Mutating a nanobody against a Bacillaceae minor capsid protein

An arginine on a strand of the target, a minor capsid protein from Bacillaceae, met the backbone of the starting nanobody's CDR3 loop. All structures and outcomes described here were predicted by a structural model and, though plausible, remain unverified.

Target sequence: MDFLDRLKEFLQANVTLNTPIVFGILDSATSSIAIRQTPSSVLNRYSDQGKTFEFSFQVLVKDINHKKAYDTIQAIFEALDGLSNNAITSADGSFVFINCECYTLPNFVEKTTHNEYIYSSIFKAELEKGGL

Starting nanobody: QVQLQESGGGLVQAGGSLRLSCAASGTGFKILIMGWYRQAPGKEREFVATININGKTDYADSVKGRFTISRDNAKNTVYLQMNSLKPEDTAVYYCAVLALDLRGPYELYAYWGQGTQVTVSS

Modelled complex:
């Protein structure tokens, strides 16, 4: 399933970002955006109703400029919250994108020892499994 | 590590009320989501309610309108007020949290409490 790859492409094409997105963890640069899947078995309403399931993911944004970190994660939130059917398209047919909603609003995490500001937000995507 | 301490379970008559509490402790973590799950004998564990750091709540349909989840962010404590209890609410109730590790690389971890028994007699 290529959902995170397509999500990255969607955000980079549709949102003004402070830096390109990486998968997994924030890198060491003064500006960084990471996306990664969350533990979906905890605190999420977990439903496997035939073809449909939830894909929960975290967005982390880091920047030495506080306003830029906040504005970036806010723009990502605005692009994803309420995003509807087919807005993100699988390249290999492995999923159909149904919707996305913000689960935790952008929130401040910390100012690092290198004076970098980190924000986090969690989203839930509803996906349909692709053709078998 | 995050440690969870649950309290407030017990025996109550149908129509009664109980309030569950769960305090999360530990350093170097931010608790993003807190919630409750339950497991009745011979059944799978099921979602009851969650509350995120911003105060947004979500409830299972079977408890909506009867149960209220709340949290105290300063104390990292989640509460479940259970009103109009029914025999079918009898279960072990588990506190669960999703925690953000503040010491890079900011990974997310799930933690579960030991559970507290709620028994509703008819």
């Amino acid at each position: 399933m290529d959902f995170l790859d397509r999500l990255k492409e969607f955000l980079q094409a549709n949102v003004t970002l402070n830096t390109p997105i990486v998968f997994g963890i924030l890198d060491s640069a003064t500006s960084s955006i990471a996306i990664r899947q969350t533990p979906s078995s905890v605190l999420n309403r977990y439903s496997d109703q035939g073809k449909t399931f939830e894909f929960s993911f975290q967005v982390l944004v880091k920047d030495i400029n506080h306003k830029k970190a906040y504005d970036t994660i806010q723009a990502i939130f605005e692009a994803l919250d309420g995003l509807s059917n087919n807005a993100i398209t699988s390249a290999d047919g492995s999923f159909v994108f149904i919707n996305c909603e913000c689960y935790t609003l952008p929130n401040f995490v910390e100012k690092t020892t290198h004076n970098e500001y980190i924000y986090s937000s969690i989203f839930k995507a509803e996906l349909e499994k692709g053709g078998l | 590590q995050v440690q969870l301490q649950e309290s407030g379970g017990g025996l109550v008559q149908a129509g009664g009320s109980l309030r569950l509490s769960c305090a999360a402790s530990g350093t170097g973590f931010k608790i993003l989501i807190m919630g409750w799950y339950r497991q009745a004998p011979g059944k799978e564990r099921e979602f009851v309610a969650t509350i995120n750091i911003n105060g947004k709540t979500d409830y299972a349909d079977s408890v909506k309108g009867r149960f209220t989840i709340s949290r105290d962010n300063a104390k990292n404590t989640v509460y479940l007020q259970m009103n109009s209890l029914k025999p079918e609410d009898t279960a072990v109730y588990y506190c669960a949290v999703l925690a953000l590790d503040l010491r890079g690389p900011y990974e997310l971890y799930a933690y579960w409490g030991q559970g507290t028994q709620v028994t509703v007699s008819s």

Numbering runs sequentially along each chain, without an antibody scheme. Every mutation was in the binder, and each mutant was compared with the incumbent, the best design so far.

The first mutant changed L to H at position 102 and E to H at position 107, both in CDR3. Predicted binding was essentially unchanged, and the incumbent stayed. Either residue at 102 only grazed target V109 and E110, while H107 leaned more closely on target R36 without evident benefit.

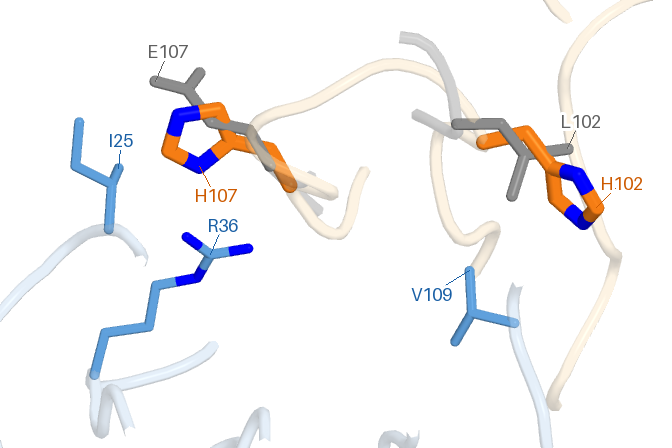
L to H at 102 and E to H at 107, with old side chains gray, new ones orange, and target I25, R36 and V109 blue. In every panel, a dashed line is a polar contact in that particular model; the discussion ignores those that don't recur across predictions.

Y to W at position 59 in CDR2 came with Y to L at position 106 in CDR3. Predicted binding was reduced, and both were dropped. Binder Y59 had bonded to target R45 through its backbone. Y106 had nestled against target L26, L60, V109, E110 and I118, hydrogen bonding to E110. The mutant could not be placed reliably, so its contacts were unknown.

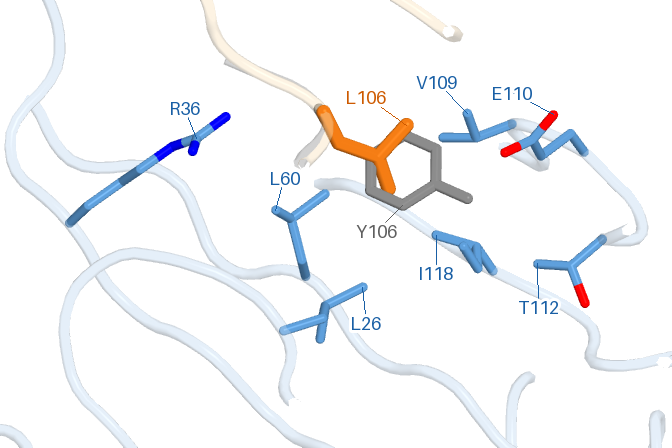
Y to L at 106, among target L26, L60, V109, E110 and I118.

Changing N to T at position 52 in CDR2 and P to Y at position 105 in CDR3 gave a predicted gain and a new incumbent. T52 gave up a hydrogen bond to the backbone of target Y103, but neighbouring binder I53 settled against target N107. Y105 kept the proline's packing with target I25 and its backbone bond to R36. Neither mutation could be credited alone.

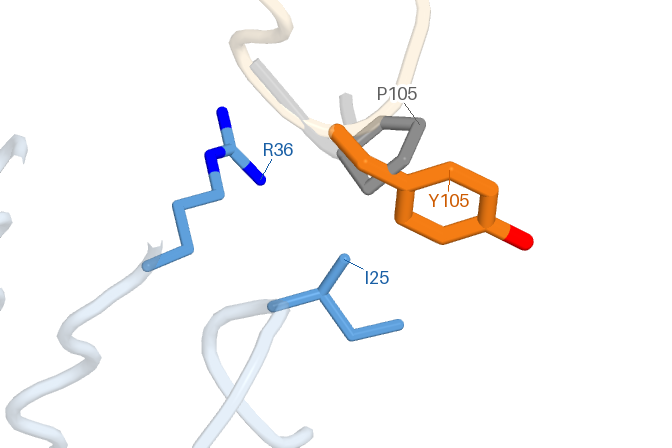
P to Y at 105, beside target I25 and R36.

L to H at position 32 in CDR1, with Y to Q at position 59, left predicted binding about level, and neither was kept. H32 hydrogen bonded to target N107, which leucine had only brushed. Q59 preserved the bond to target R45, understandably, since it came from the binder's backbone.

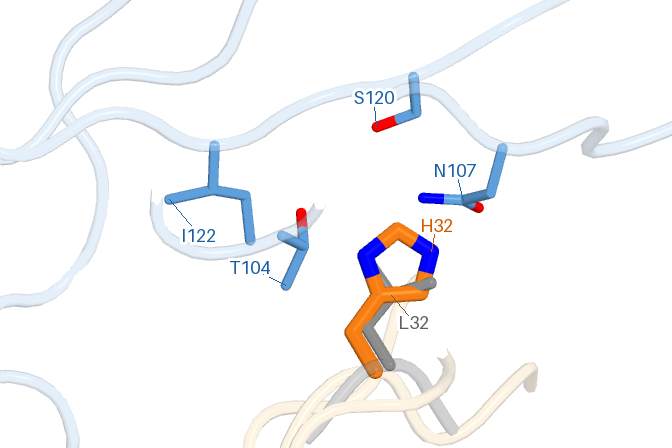
L to H at 32, near target T104, N107, S120 and I122.

With Y to F at position 106 and L to N at position 108, both in CDR3, the modelled interaction got weaker, and the incumbent stood. Phenylalanine kept most of the packing but had no hydroxyl to offer target E110. N108 traded packing against target T38, P39 and Q58 for a hydrogen bond to Q58. Either loss could have mattered.

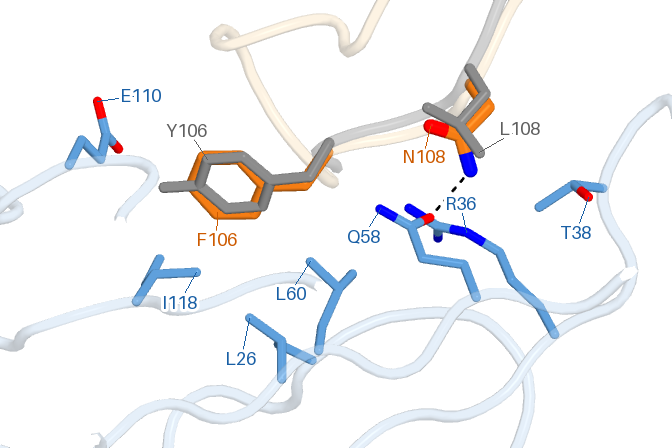
Y to F at 106 and L to N at 108, with target L26, T38, Q58, L60 and E110.

K to R at position 30 in CDR1, paired with Y to M at position 106, was far inferior by the score and was discarded. K30 had hydrogen bonded to the backbone of target F108 and V109. No dependable pose emerged for the mutant, though methionine plausibly lacked the flat ring and hydroxyl that suited the pocket beside target E110.

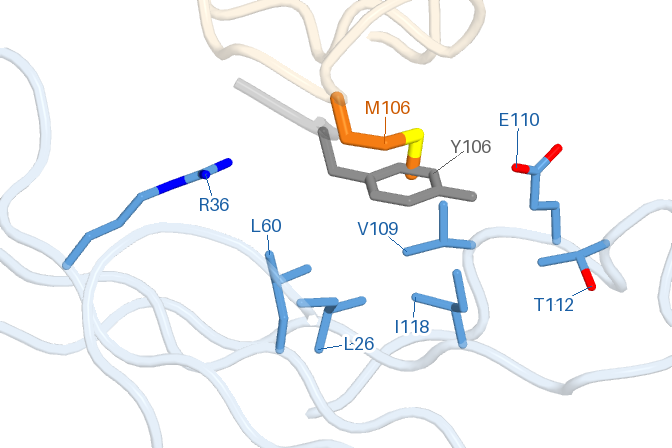
Y to M at 106, laid onto the earlier design's pose, with target L26, L60, E110 and I118.

The mutant with Y to D at position 105 and A to D at position 110, both in CDR3, was expected to be a stronger binder and became the incumbent. D105 retained the contacts with target I25 and R36. Where alanine had simply rested on target V42, D110 also hydrogen bonded to S40 and the backbone of S41. A carboxylate suits the donors of such a serine loop, which may explain the result, although it was not tested alone.

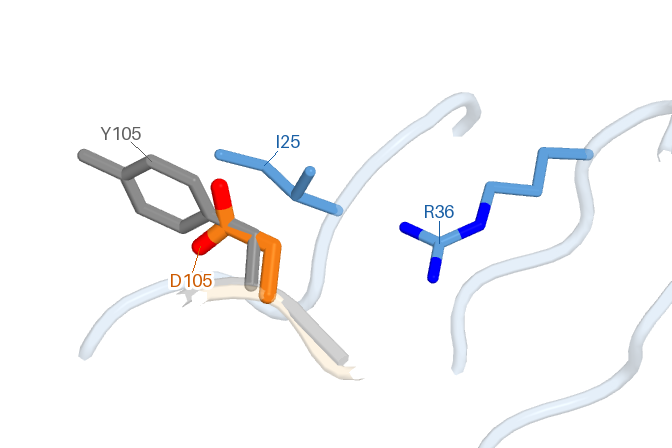
Y to D at 105, beside target I25 and R36.

K to R at position 30, with T to S at position 50 in CDR2, brought a predicted loss and was set aside. R30 kept lysine's bond to the backbone of target F108 and added contact with V109, whereas S50 lost threonine's hydrogen bond to target Y103. Binder D58 also stopped packing against target R45. Extra contacts in one loop did not ensure a better interface overall.

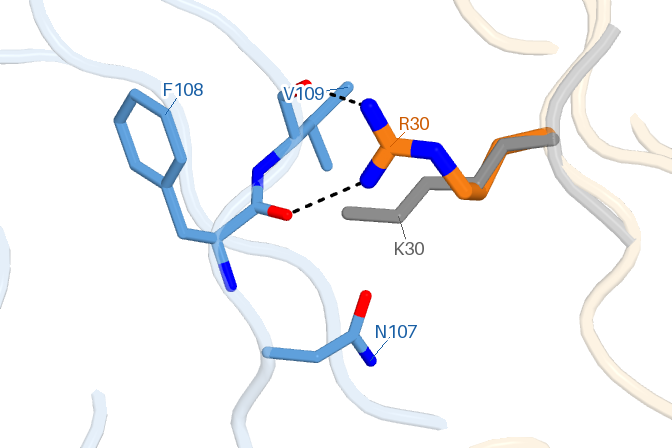
K to R at 30, with target N107, F108 and V109.

Y to F at position 106 and D to E at position 110 reduced predicted binding, so the incumbent remained. F106 held all of tyrosine's packing but lost the hydrogen bond to target E110 and the backbone bond to Q58. The longer glutamate bonded to target S41 and V42 but left S40. Both seemingly conservative mutations thus disturbed specific polar contacts.

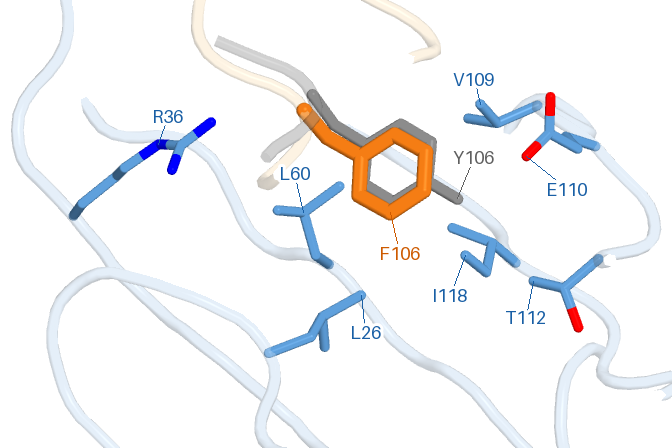
Y to F at 106, among target L26, L60, V109, E110 and I118.

In CDR2, N to D at position 54 and K to R at position 56 improved predicted binding, and both were carried forward. D54 still lay against target L105, though without asparagine's bond to its backbone. R56 kept the bond to the backbone of target C102 and added packing on L105, perhaps helped by its broad guanidinium group. The predicted gain came despite binder T50 losing its bond to target Y103.

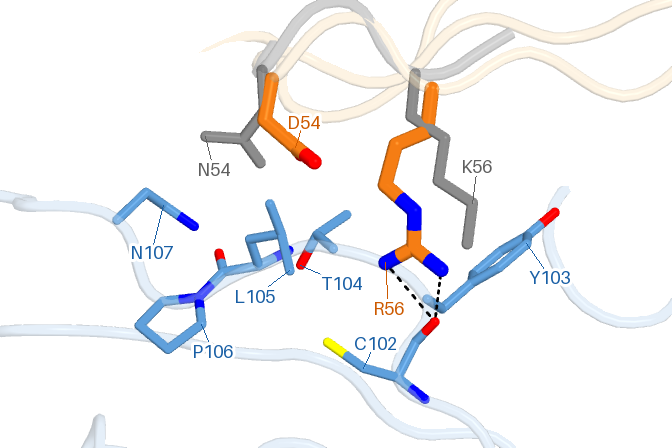
N to D at 54 and K to R at 56, along target C102 to N107.

In CDR1, K to Q at position 30 and L to M at position 32 made the modelled interaction stronger, and this mutant took over. Q30 hydrogen bonded to target N107 in place of the F108 backbone, and flexible M32 packed against N107, which leucine had scarcely reached. Amide side chains pair readily, so the mutations may have worked together around this asparagine.

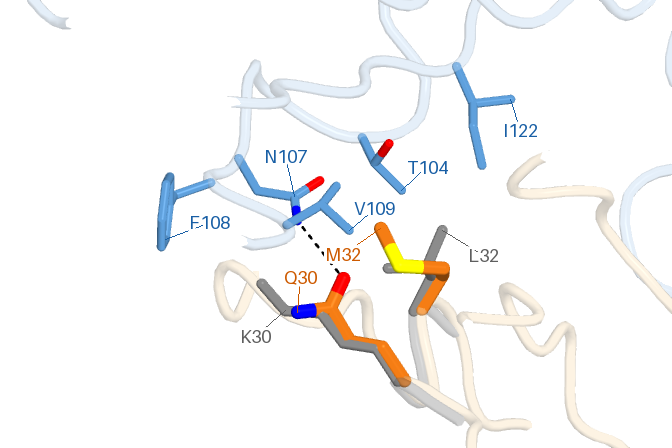
K to Q at 30 and L to M at 32, with target T104, N107 and F108.

D to F at position 54, with D to Y at position 105, caused a large predicted loss and was rejected. The aspartates had touched target L105 and I25 respectively, but the mutant's placement was uncertain. Because tyrosine had been tolerated at binder position 105 earlier, suspicion fell more on the bulky F54, though the surrounding design had since changed.

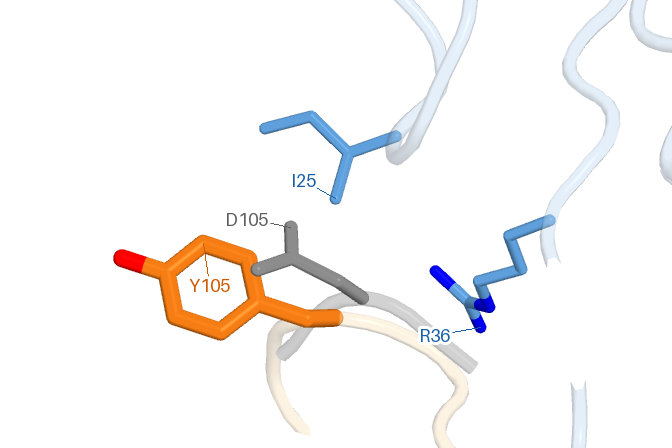
D to Y at 105, laid onto the earlier design's pose, beside target I25 and R36.

After I to D at position 53 and R to K at position 56, both in CDR2, predicted binding fell sharply, and the incumbent held. D53 abandoned isoleucine's packing against target N107. K56 still bonded to the backbone of target C102 but lost arginine's contacts with Y103 and L105. This stretch appeared to reward close packing as well as polar bonds.

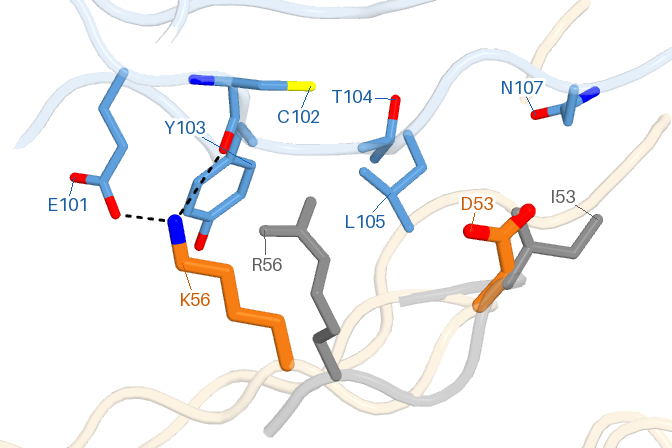
I to D at 53 and R to K at 56, with target C102, Y103, L105 and N107.

A to S at position 96 and Y to I at position 106, both in CDR3, were far inferior by the score and were not kept. S96 lost alanine's faint contact with target V42. I106 only skimmed the pocket and made none of tyrosine's hydrogen bonds, suggesting that a short, branched hydrophobe could not stand in for the ring.

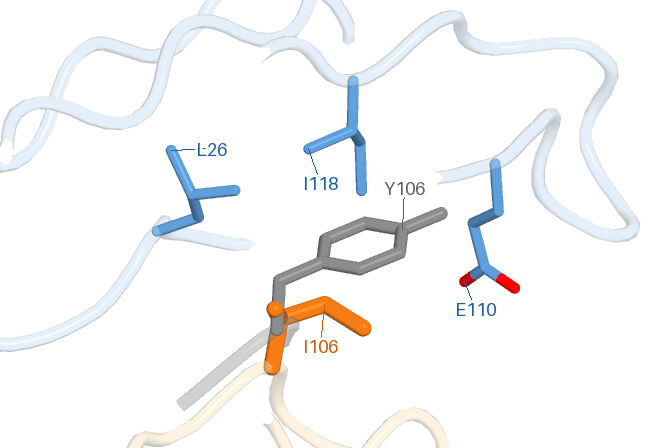
Y to I at 106, with the old binder laid onto the new pose, near target L26, E110 and I118.

Combining D to L at position 105 with Y to N at position 106 greatly reduced predicted binding, leaving the incumbent in place. The old residues had both held target R36 through their backbones. No trustworthy pose showed what replaced this, but asparagine was probably too small and polar for target L26, L60 and I118.

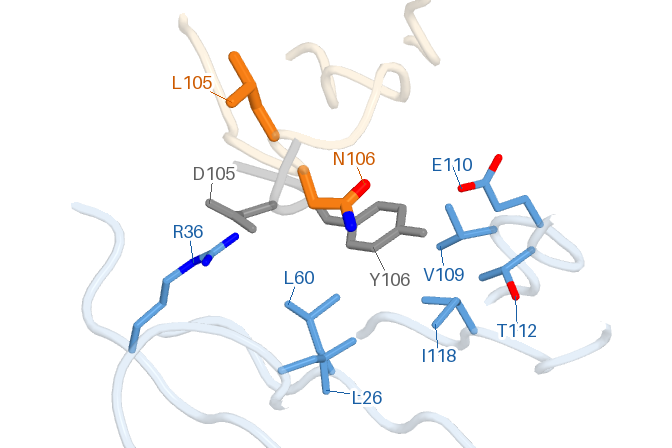
D to L at 105 and Y to N at 106, laid onto the earlier design's pose, with target L26, R36, L60 and E110.

The mutant with A to E at position 96 and L to V at position 108 was expected to be a much weaker binder and was dropped. E96 found no stable partner, and the shorter valine hardly reached target Q58 and I122 and lost T38. Farther away, binder F47 and D58 let go of target R45, hinting at a wider disturbance.

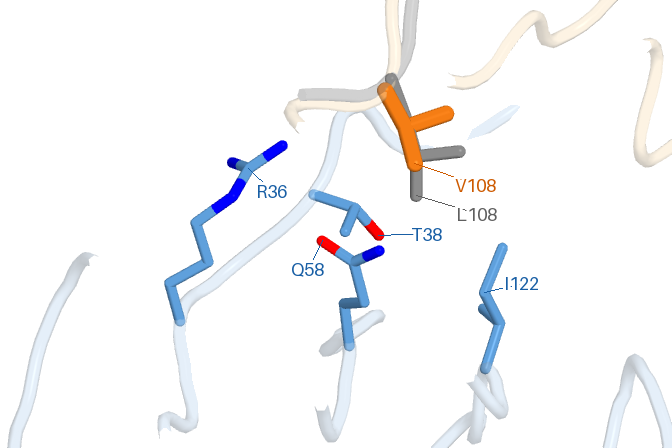
L to V at 108, with target R36, T38, Q58 and I122.

L to V at position 100 and D to W at position 110, both in CDR3, made the modelled interaction much weaker, and neither was adopted. V100 barely met target V109, where leucine had packed. W110 bonded to target S40 and lay against L43, but gave up S41 and V42. Too little reach at one position or too much bulk at the other may have been responsible.

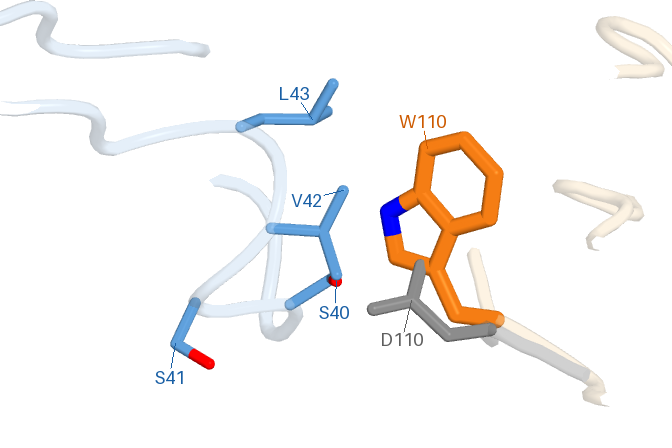
D to W at 110, along target S40, S41, V42 and L43.

Q to S at position 30, with D to M at position 105, produced a large predicted loss, and the incumbent stayed. Q30 had bonded to target N107, and D105 had rested on target I25. With no reliable pose for the mutant, contacts could not explain the result.

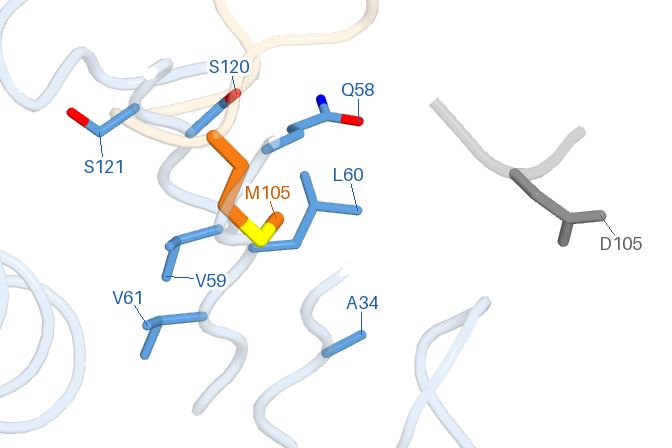
D to M at 105, laid onto the earlier design's pose, with target A34, Q58, L60 and S120.

The best design overall carried Q30, M32, T52, D54, R56, D105 and D110. It was far superior to the start by the score, and its interface was predicted with confidence.

Final nanobody: QVQLQESGGGLVQAGGSLRLSCAASGTGFQIMIMGWYRQAPGKEREFVATITIDGRTDYADSVKGRFTISRDNAKNTVYLQMNSLKPEDTAVYYCAVLALDLRGDYELYDYWGQGTQVTVSS

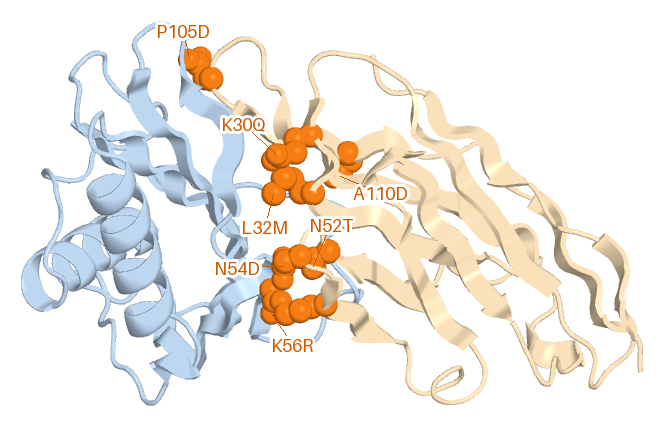
The whole final complex, with the target pale blue, the binder pale orange and side chains that differ from the start as orange spheres.

The predictions favored, above all, tyrosine at binder position 106, with its ring against target L26, L60, V109 and I118 and its hydroxyl bonded to E110. Every mutant that replaced it fared worse, even with phenylalanine, although each carried another mutation too. Around it, the favored CDR3 had leucines at 100 and 108, long enough to reach target V109 and the T38, Q58 and I122 patch, and a compact aspartate at 110 for target S40 and S41. Aspartate was also favored at 105, though its contacts did not show why.

Along target C102 to N107, the predictions favored a mix of packing and hydrogen bonds from binder Q30, M32, T52, I53, D54 and R56, while binder F47 and D58 held target R45. They argued against shortening the CDR3 leucines, putting large aromatics at 54 or 110, or placing acids at 53 or 96. Since all mutations came in pairs, each of these single-position preferences remained an inference.